The target is a DUF4286 family protein from Pseudomonas.

Target sequence: MARSRYLVFSNPVPGREAEFDAWYDRRHLKDVLATPGFVAAQRFRSAAGEGPDGTRYLAMYEVVGRDPVAALKRLRAKVDSAALLISPALDLGSVSASLWLPASEP

Starting nanobody, numbered sequentially along the chain: QVQLVESGGGLVQPRGSLRLSCAASGFTFSDYFMSWYRQAPGKEREMVSTILSDGRVINYSDSVKGRFTISRDNAKNTVYLHMNSLKPEDTAVYYCNANNWLSNPWGQGTQVTVSS

This is the structural model for those sequences.
Amino acid sequence: MARSRYLVFSNPVPGREAEFDAWYDRRHLKDVLATPGFVAAQRFRSAAGEGPDGTRYLAMYEVVGRDPVAALKRLRAKVDSAALLISPALDLGSVSASLWLPASEP
Amino acid sequence: QVQLVESGGGLVQPRGSLRLSCAASGFTFSDYFMSWYRQAPGKEREMVSTILSDGRVINYSDSVKGRFTISRDNAKNTVYLHMNSLKPEDTAVYYCNANNWLSNPWGQGTQVTVSS
């Protein structure tokens, strides 16, 4: 069963990297994964600071189901609630997010 | 068509005050986090403050804390930055930004110049 990927590139606010990592690892990934359709997550750092617009961090989520766009809409609906806490250590202007659908079978 | 238009910038004396406005159109304003950013000559763009869709403020940069206040009026589709006790270091182009985890539009910026 091929899974879609939701990719979120971002940076922390300069000087708040530890707070950013702690929030992402201890809270944010779990909040996203509580959304129906999101089944796995892994965080990455850019090897050479070469993410979109120079972003250094990536969160990659695996999305299952017949309608991954609907799953993303469910996640977005949580942004206006306490169910998806946003850290002050996140530089929101750095965020580049996109949904990727399977183009081939594994 | 998505637009963010900043206004209210200008020349001001040190210790003076200004209010910046950012008028939004072409999207559901109440679904977006709103932020102010600034870029001084020769420096990278930096976050100033971010306000959630429900009006909760999540941060101020240390350099502006206690002097600047972000607010929003969802009925007018506008975010504000009230700047008090201005310093020459606050001289920059100020940008409005919106974010809903899919779309991240930016305004064109408004110049603020603090001169002695």

Nothing here is measured in a lab: every structure and every effect on binding is a computed prediction.

The first variant pairs N99I and L102D in the binder's CDR3. N99 hydrogen-bonds to the backbone of target L92, and L102 rests on target L72 and R76. Honestly, this mutant looks like a wash in the prediction, so the starting design remains the reference. I99 packs against target L92, perhaps making up for the lost bond, while D102 only grazes target R76.

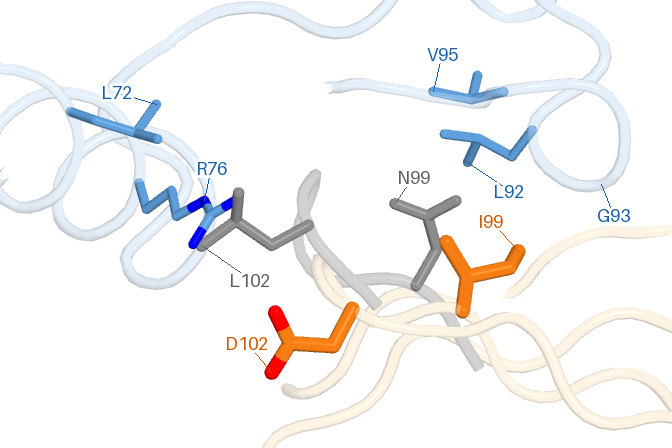
N99I and L102D near target L72, R76 and L92, with old side chains gray, new ones orange and target residues blue. Throughout, dashed lines are the polar contacts of just the one model drawn; some don't hold up in repeat predictions, and the text doesn't count them.

Next come N59K in CDR2 and N99G. N59 lies against target P88 and bonds to its backbone, as N99 bonds to that of L92. For this variant, predicted affinity declines sharply. No reliable complex emerges, so disturbing two backbone bonds at once is only a possible cause.

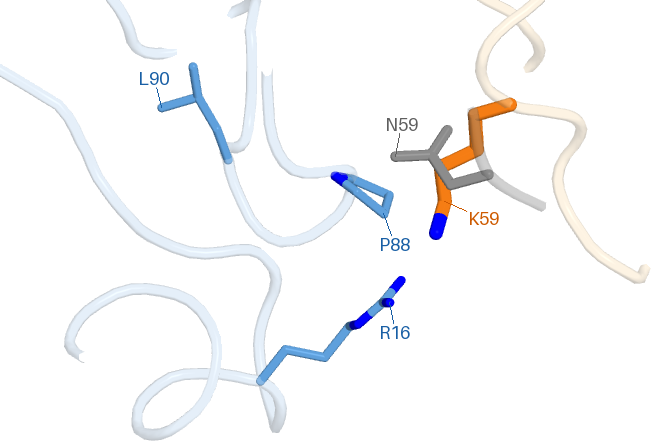
N59K beside target R16, P88 and L90.

N100V alters a CDR3 residue that just brushes target R76. Flag on N100V: possible large affinity loss, as computed. The binder has no dependable placement, which so slight a contact does not explain. A branched, nonpolar valine may suit neither the loop's shape nor the nearby arginine.

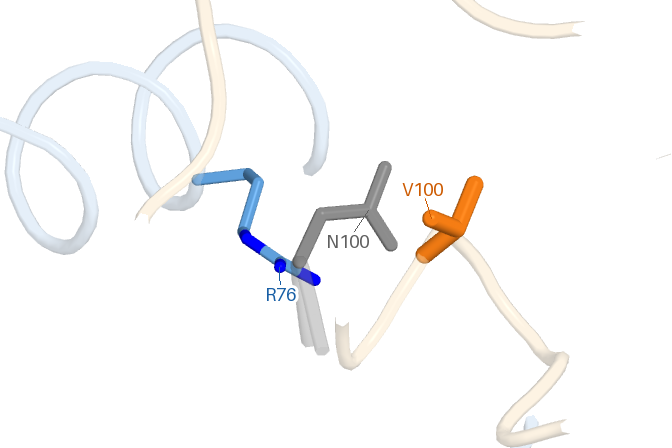
N100V next to target R76.

N59R and N104D replace the asparagines bonded to the target backbone, the first at P88 and the second, in CDR3, at G93 and V95. With the reference as the baseline, the pair greatly lowers predicted affinity and leaves the binding mode uncertain. Aspartate cannot donate hydrogen bonds as asparagine does, and arginine is much longer, so either could be responsible.

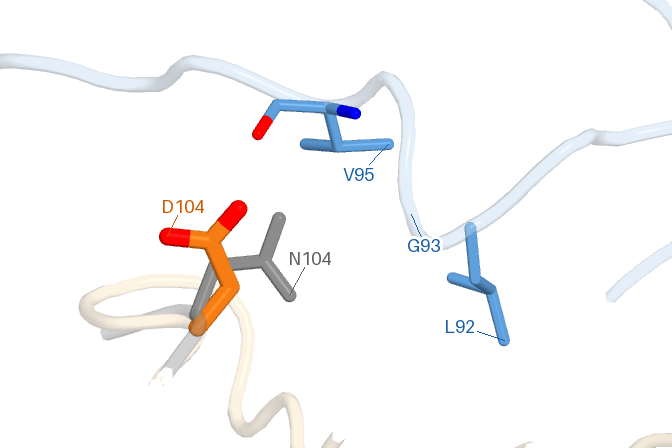
N104D near target L92, G93 and V95, with the variant overlaid on the earlier design's pose.

Another variant combines D31R in CDR1 with W101V. D31 sits near the like-charged target D80. W101 covers target V8, V79, I86, L90 and V95, and its backbone bonds to target Y6. The variant is predicted to engage the target about as strongly as the reference does, and is not kept. R31 forms a salt bridge with target D80 but approaches the positive R76, effects that may cancel. V101 retains the backbone bond and touches target L75 and V79.

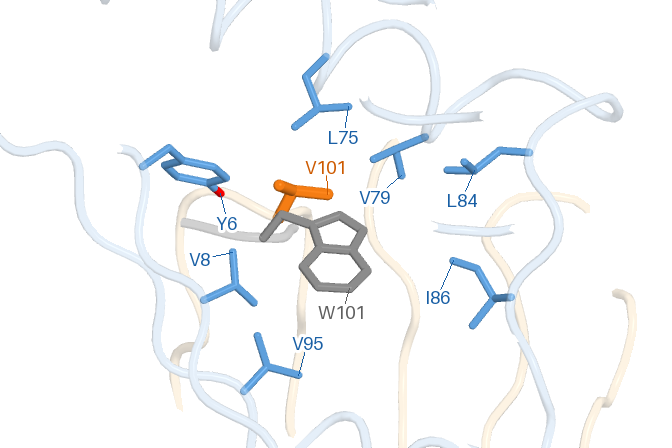
W101V among target Y6, V8, L75, V79, I86 and V95.

F33V now accompanies W101V, shrinking both the tryptophan and a CDR1 ring that lies on target V79, I86 and L92. The binder bearing both performs much like the reference in the model, and the reference stands. V33 meets target D80 and L92, V101 meets target Y6, L75, R76 and V79, and binder N99 loses its backbone bond. Smaller hydrophobic groups can apparently find substitute contacts.

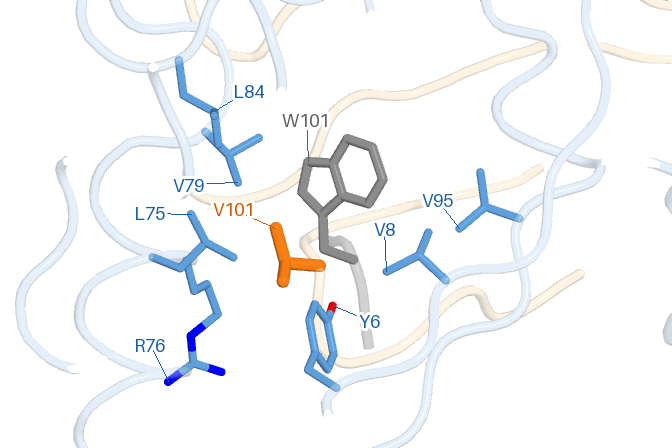
W101V with target Y6, L75, R76 and V79.

W101F alone puts a smaller ring on the hydrophobic patch that the tryptophan covers. Honestly, this mutant looks like a predicted improvement, and it becomes the reference. F101 keeps the backbone bond to target Y6 and the packing on V79, I86, L90 and V95, while trading V8 for L92. Since valine brings no gain in either pairing, phenylalanine may offer the better compromise between coverage and fit.

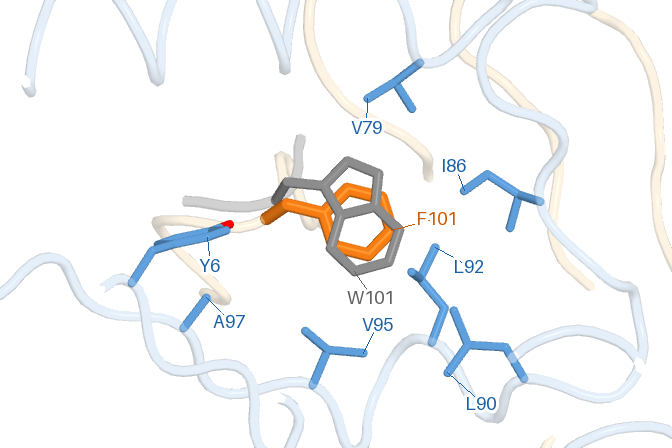
W101F amid target Y6, V79, I86, L90, L92 and V95.

D54N in CDR2 and N100D are added to this background. D54 lies near the like-charged target D80, while N100 now packs on target R76 and bonds to it through its own backbone. For this variant, computed affinity improves, and both mutations join the reference. D100 makes a salt bridge with target R76, neutral N54 scarcely meets target D80, and binder N99 gains contact with target V95. Adding an attraction and removing a repulsion could each help, and their shares cannot be separated.

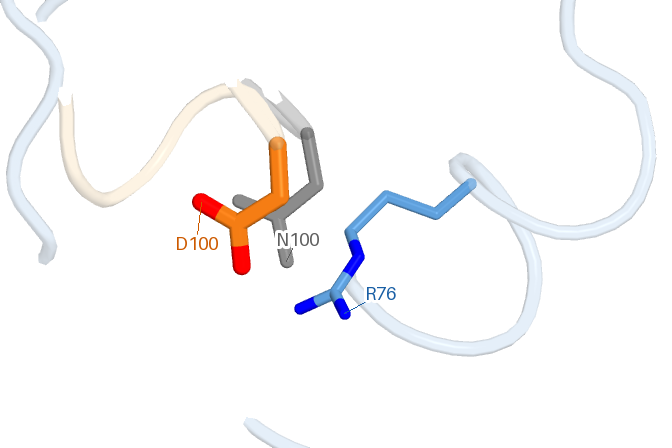
N100D facing target R76.

D31E lengthens a side chain that hardly reaches target R76, and L52V shortens a CDR2 residue resting on target D80. Flag on this pair: a possible steep drop in modelled affinity. E31 gains a salt bridge with target R76, but V52 has no lasting contact and binder N59 loses its bond to target P88. The new ion pair seemingly cannot offset a loosened CDR2.

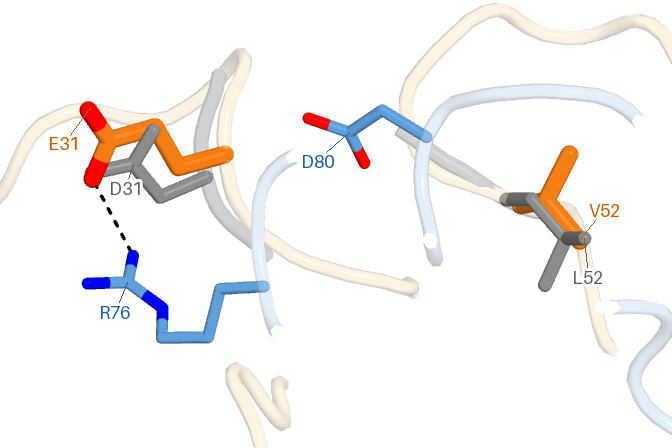
D31E and L52V near target R76 and D80.

L52N and N59L exchange polar and nonpolar character at the CDR2 residues touching target D80 and P88, respectively. Against the reference, they lower expected affinity by a wide margin. N52 bonds to the backbone of target D80 and binder D31 settles on target R76, but L59 loses its hold. Binder F101 also leaves target I86 and V95, and N99 leaves V95. Leucine cannot supply a side-chain hydrogen bond, and that loss may unsettle the wider interface.

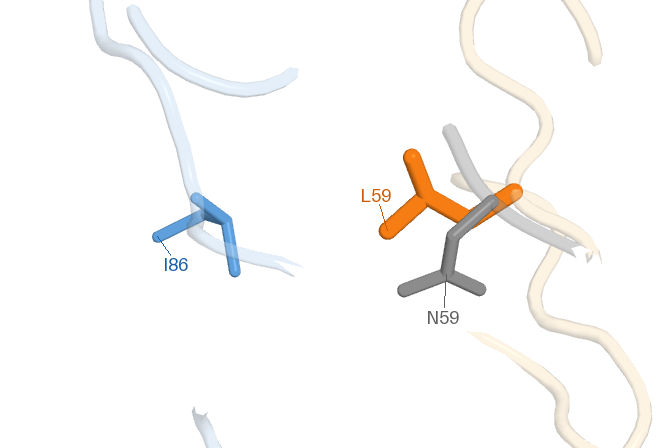
N59L near target I86, with the old binder overlaid on the new pose.

N99D and F101Q change the middle of CDR3. N99 packs on target L92 and V95 and bonds to their backbones, while F101 covers target I86, L90, L92 and V95. The variant is predicted to engage the target far less strongly than the reference does, and no trustworthy arrangement appears. A charge and a polar amide probably sit poorly on a surface that has accepted nonpolar replacements at both positions.

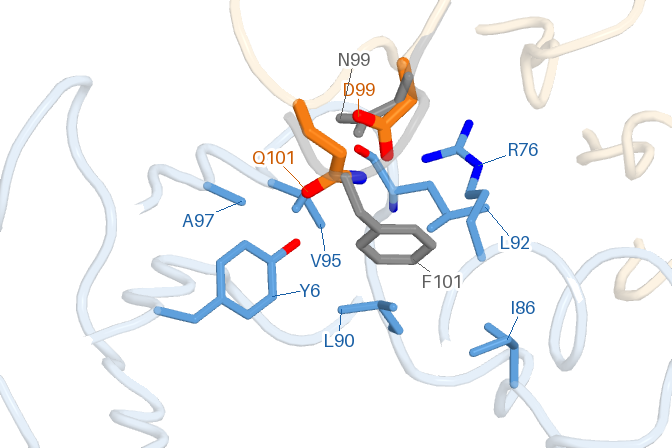
F101Q and N99D with target Y6, I86, L90, L92 and V95.

N54Y and R56N both act near target D80, which N54 skims and R56 holds in a salt bridge. The binder bearing them substantially underperforms the reference in the prediction. Y54 packs on target D80, but N56 makes no stable contact. In CDR3, F101 gains target V79 and N99 loses its packing on V95. The missing salt bridge is a plausible cause, though tyrosine's bulk may contribute.

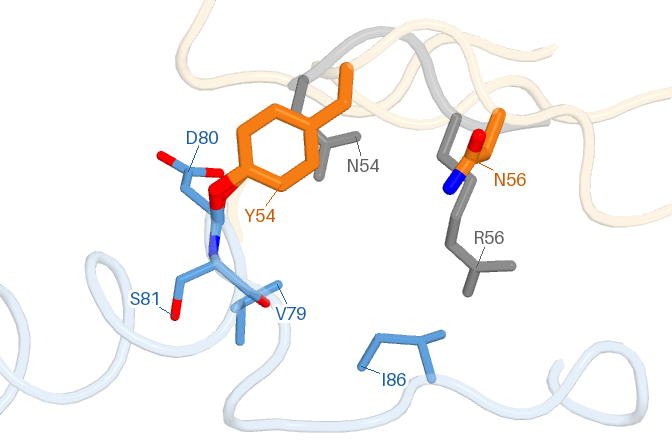
N54Y and R56N around target V79, D80, S81 and I86.

F33R by itself replaces the ring lying on target V79 and L92. Honestly, this mutant looks like a long step backward in the model, with no credible docked position. Valine was tolerated here alongside W101V, so the likely problem is putting a charge against hydrophobic side chains.

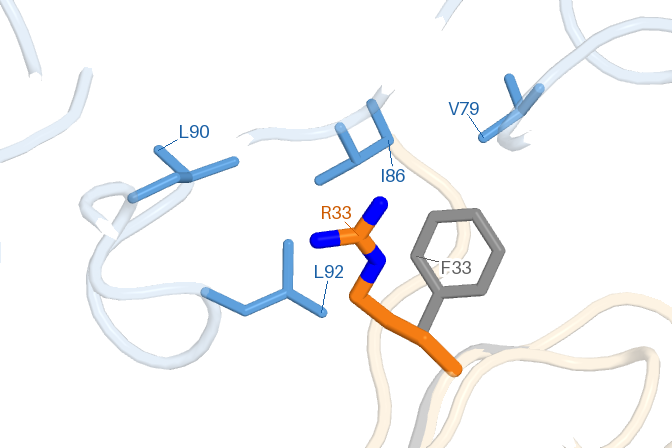
F33R near target V79, I86, L90 and L92, with the variant overlaid on the earlier design's pose.

D31L and L102R alter a glancing contact with target R76 and a hydrophobic one with target L72, respectively. For this variant, predicted affinity declines heavily, and the complex is poorly defined. Position 102 accepted aspartate earlier, so repulsion between R102 and target R76 is conceivable, but D31L cannot be ruled out.

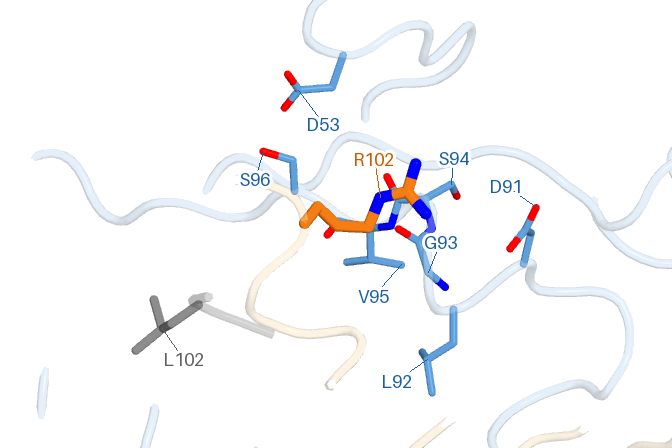
L102R shown with target D91 through S96, with the variant overlaid on the earlier design's pose.

S53P and I58L both lie in CDR2. S53 has no persistent target contact in the reference, and I58 only skirts target I86, S87 and P88. Flag on this pair: a possible large gain in predicted affinity, making it the new reference. P53 packs on target D80 and L58 on target I86 and P88, while binder F33 takes over contact with I86 from F101. Proline may stiffen the loop and leucine's branching may fit the surface better, but neither is tested alone.

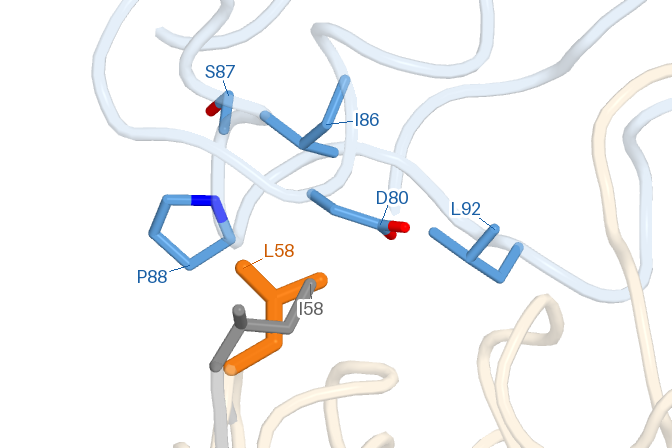
I58L beside target D80, I86, S87, P88 and L92.

L58M and N59K change the leucine on target I86 and P88 and the asparagine bonded to the P88 backbone. Relative to the reference, they markedly lower computed affinity. K59 keeps the bond, yet neither new residue packs on target P88. Binder L102 gains target S98, but F33, Y37 and M47 lose their packing on target I86, D91 and V13, respectively. The longer, more flexible side chains may displace this side of the nanobody.

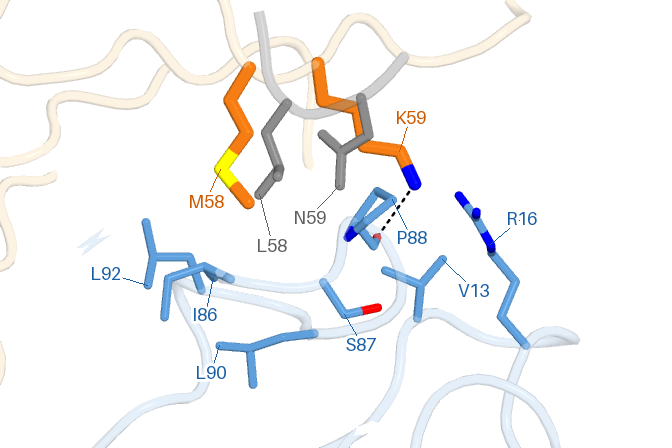
N59K and L58M near target V13, R16, I86 and P88.

The best design carries S53P, D54N, I58L, N100D and W101F. It is predicted to bind far better than the start, with a confidently modelled interface.

Final sequence: QVQLVESGGGLVQPRGSLRLSCAASGFTFSDYFMSWYRQAPGKEREMVSTILPNGRVLNYSDSVKGRFTISRDNAKNTVYLHMNSLKPEDTAVYYCNANDFLSNPWGQGTQVTVSS

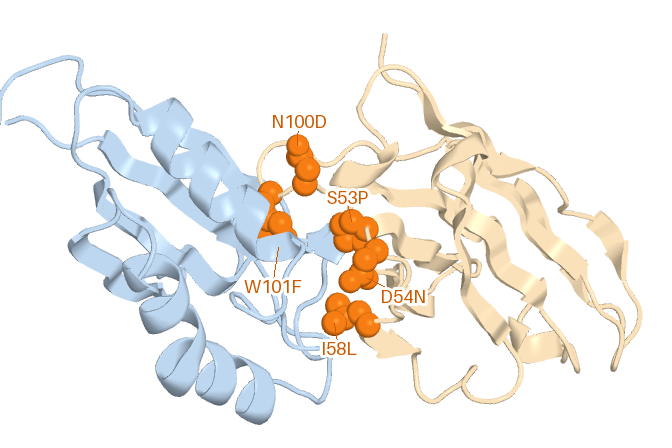
The final complex, with the target pale blue, the binder pale orange and the changed side chains as orange spheres.

The predictions favor a hydrophobic center, with binder F33, L58 and F101 together covering target V79, I86, P88, L90, L92 and V95. Around it, the asparagines at binder 59, 99 and 104 bond to exposed target backbone. Every variant changing N59 fares much worse, although each carries a second mutation. Framework residues Y37, M47 and W106 add contacts with target D91, V13 and G93.

At the charged edge, the predictions favor aspartate at binder 100 opposite target R76. Near target D80, they favor proline at 53 and a neutral asparagine at 54, with L52 and R56 left in place. They argue against charged or polar groups at 33 and 101, valine at 100, and long side chains at 59, and against counting on a new salt bridge to repay contacts lost elsewhere.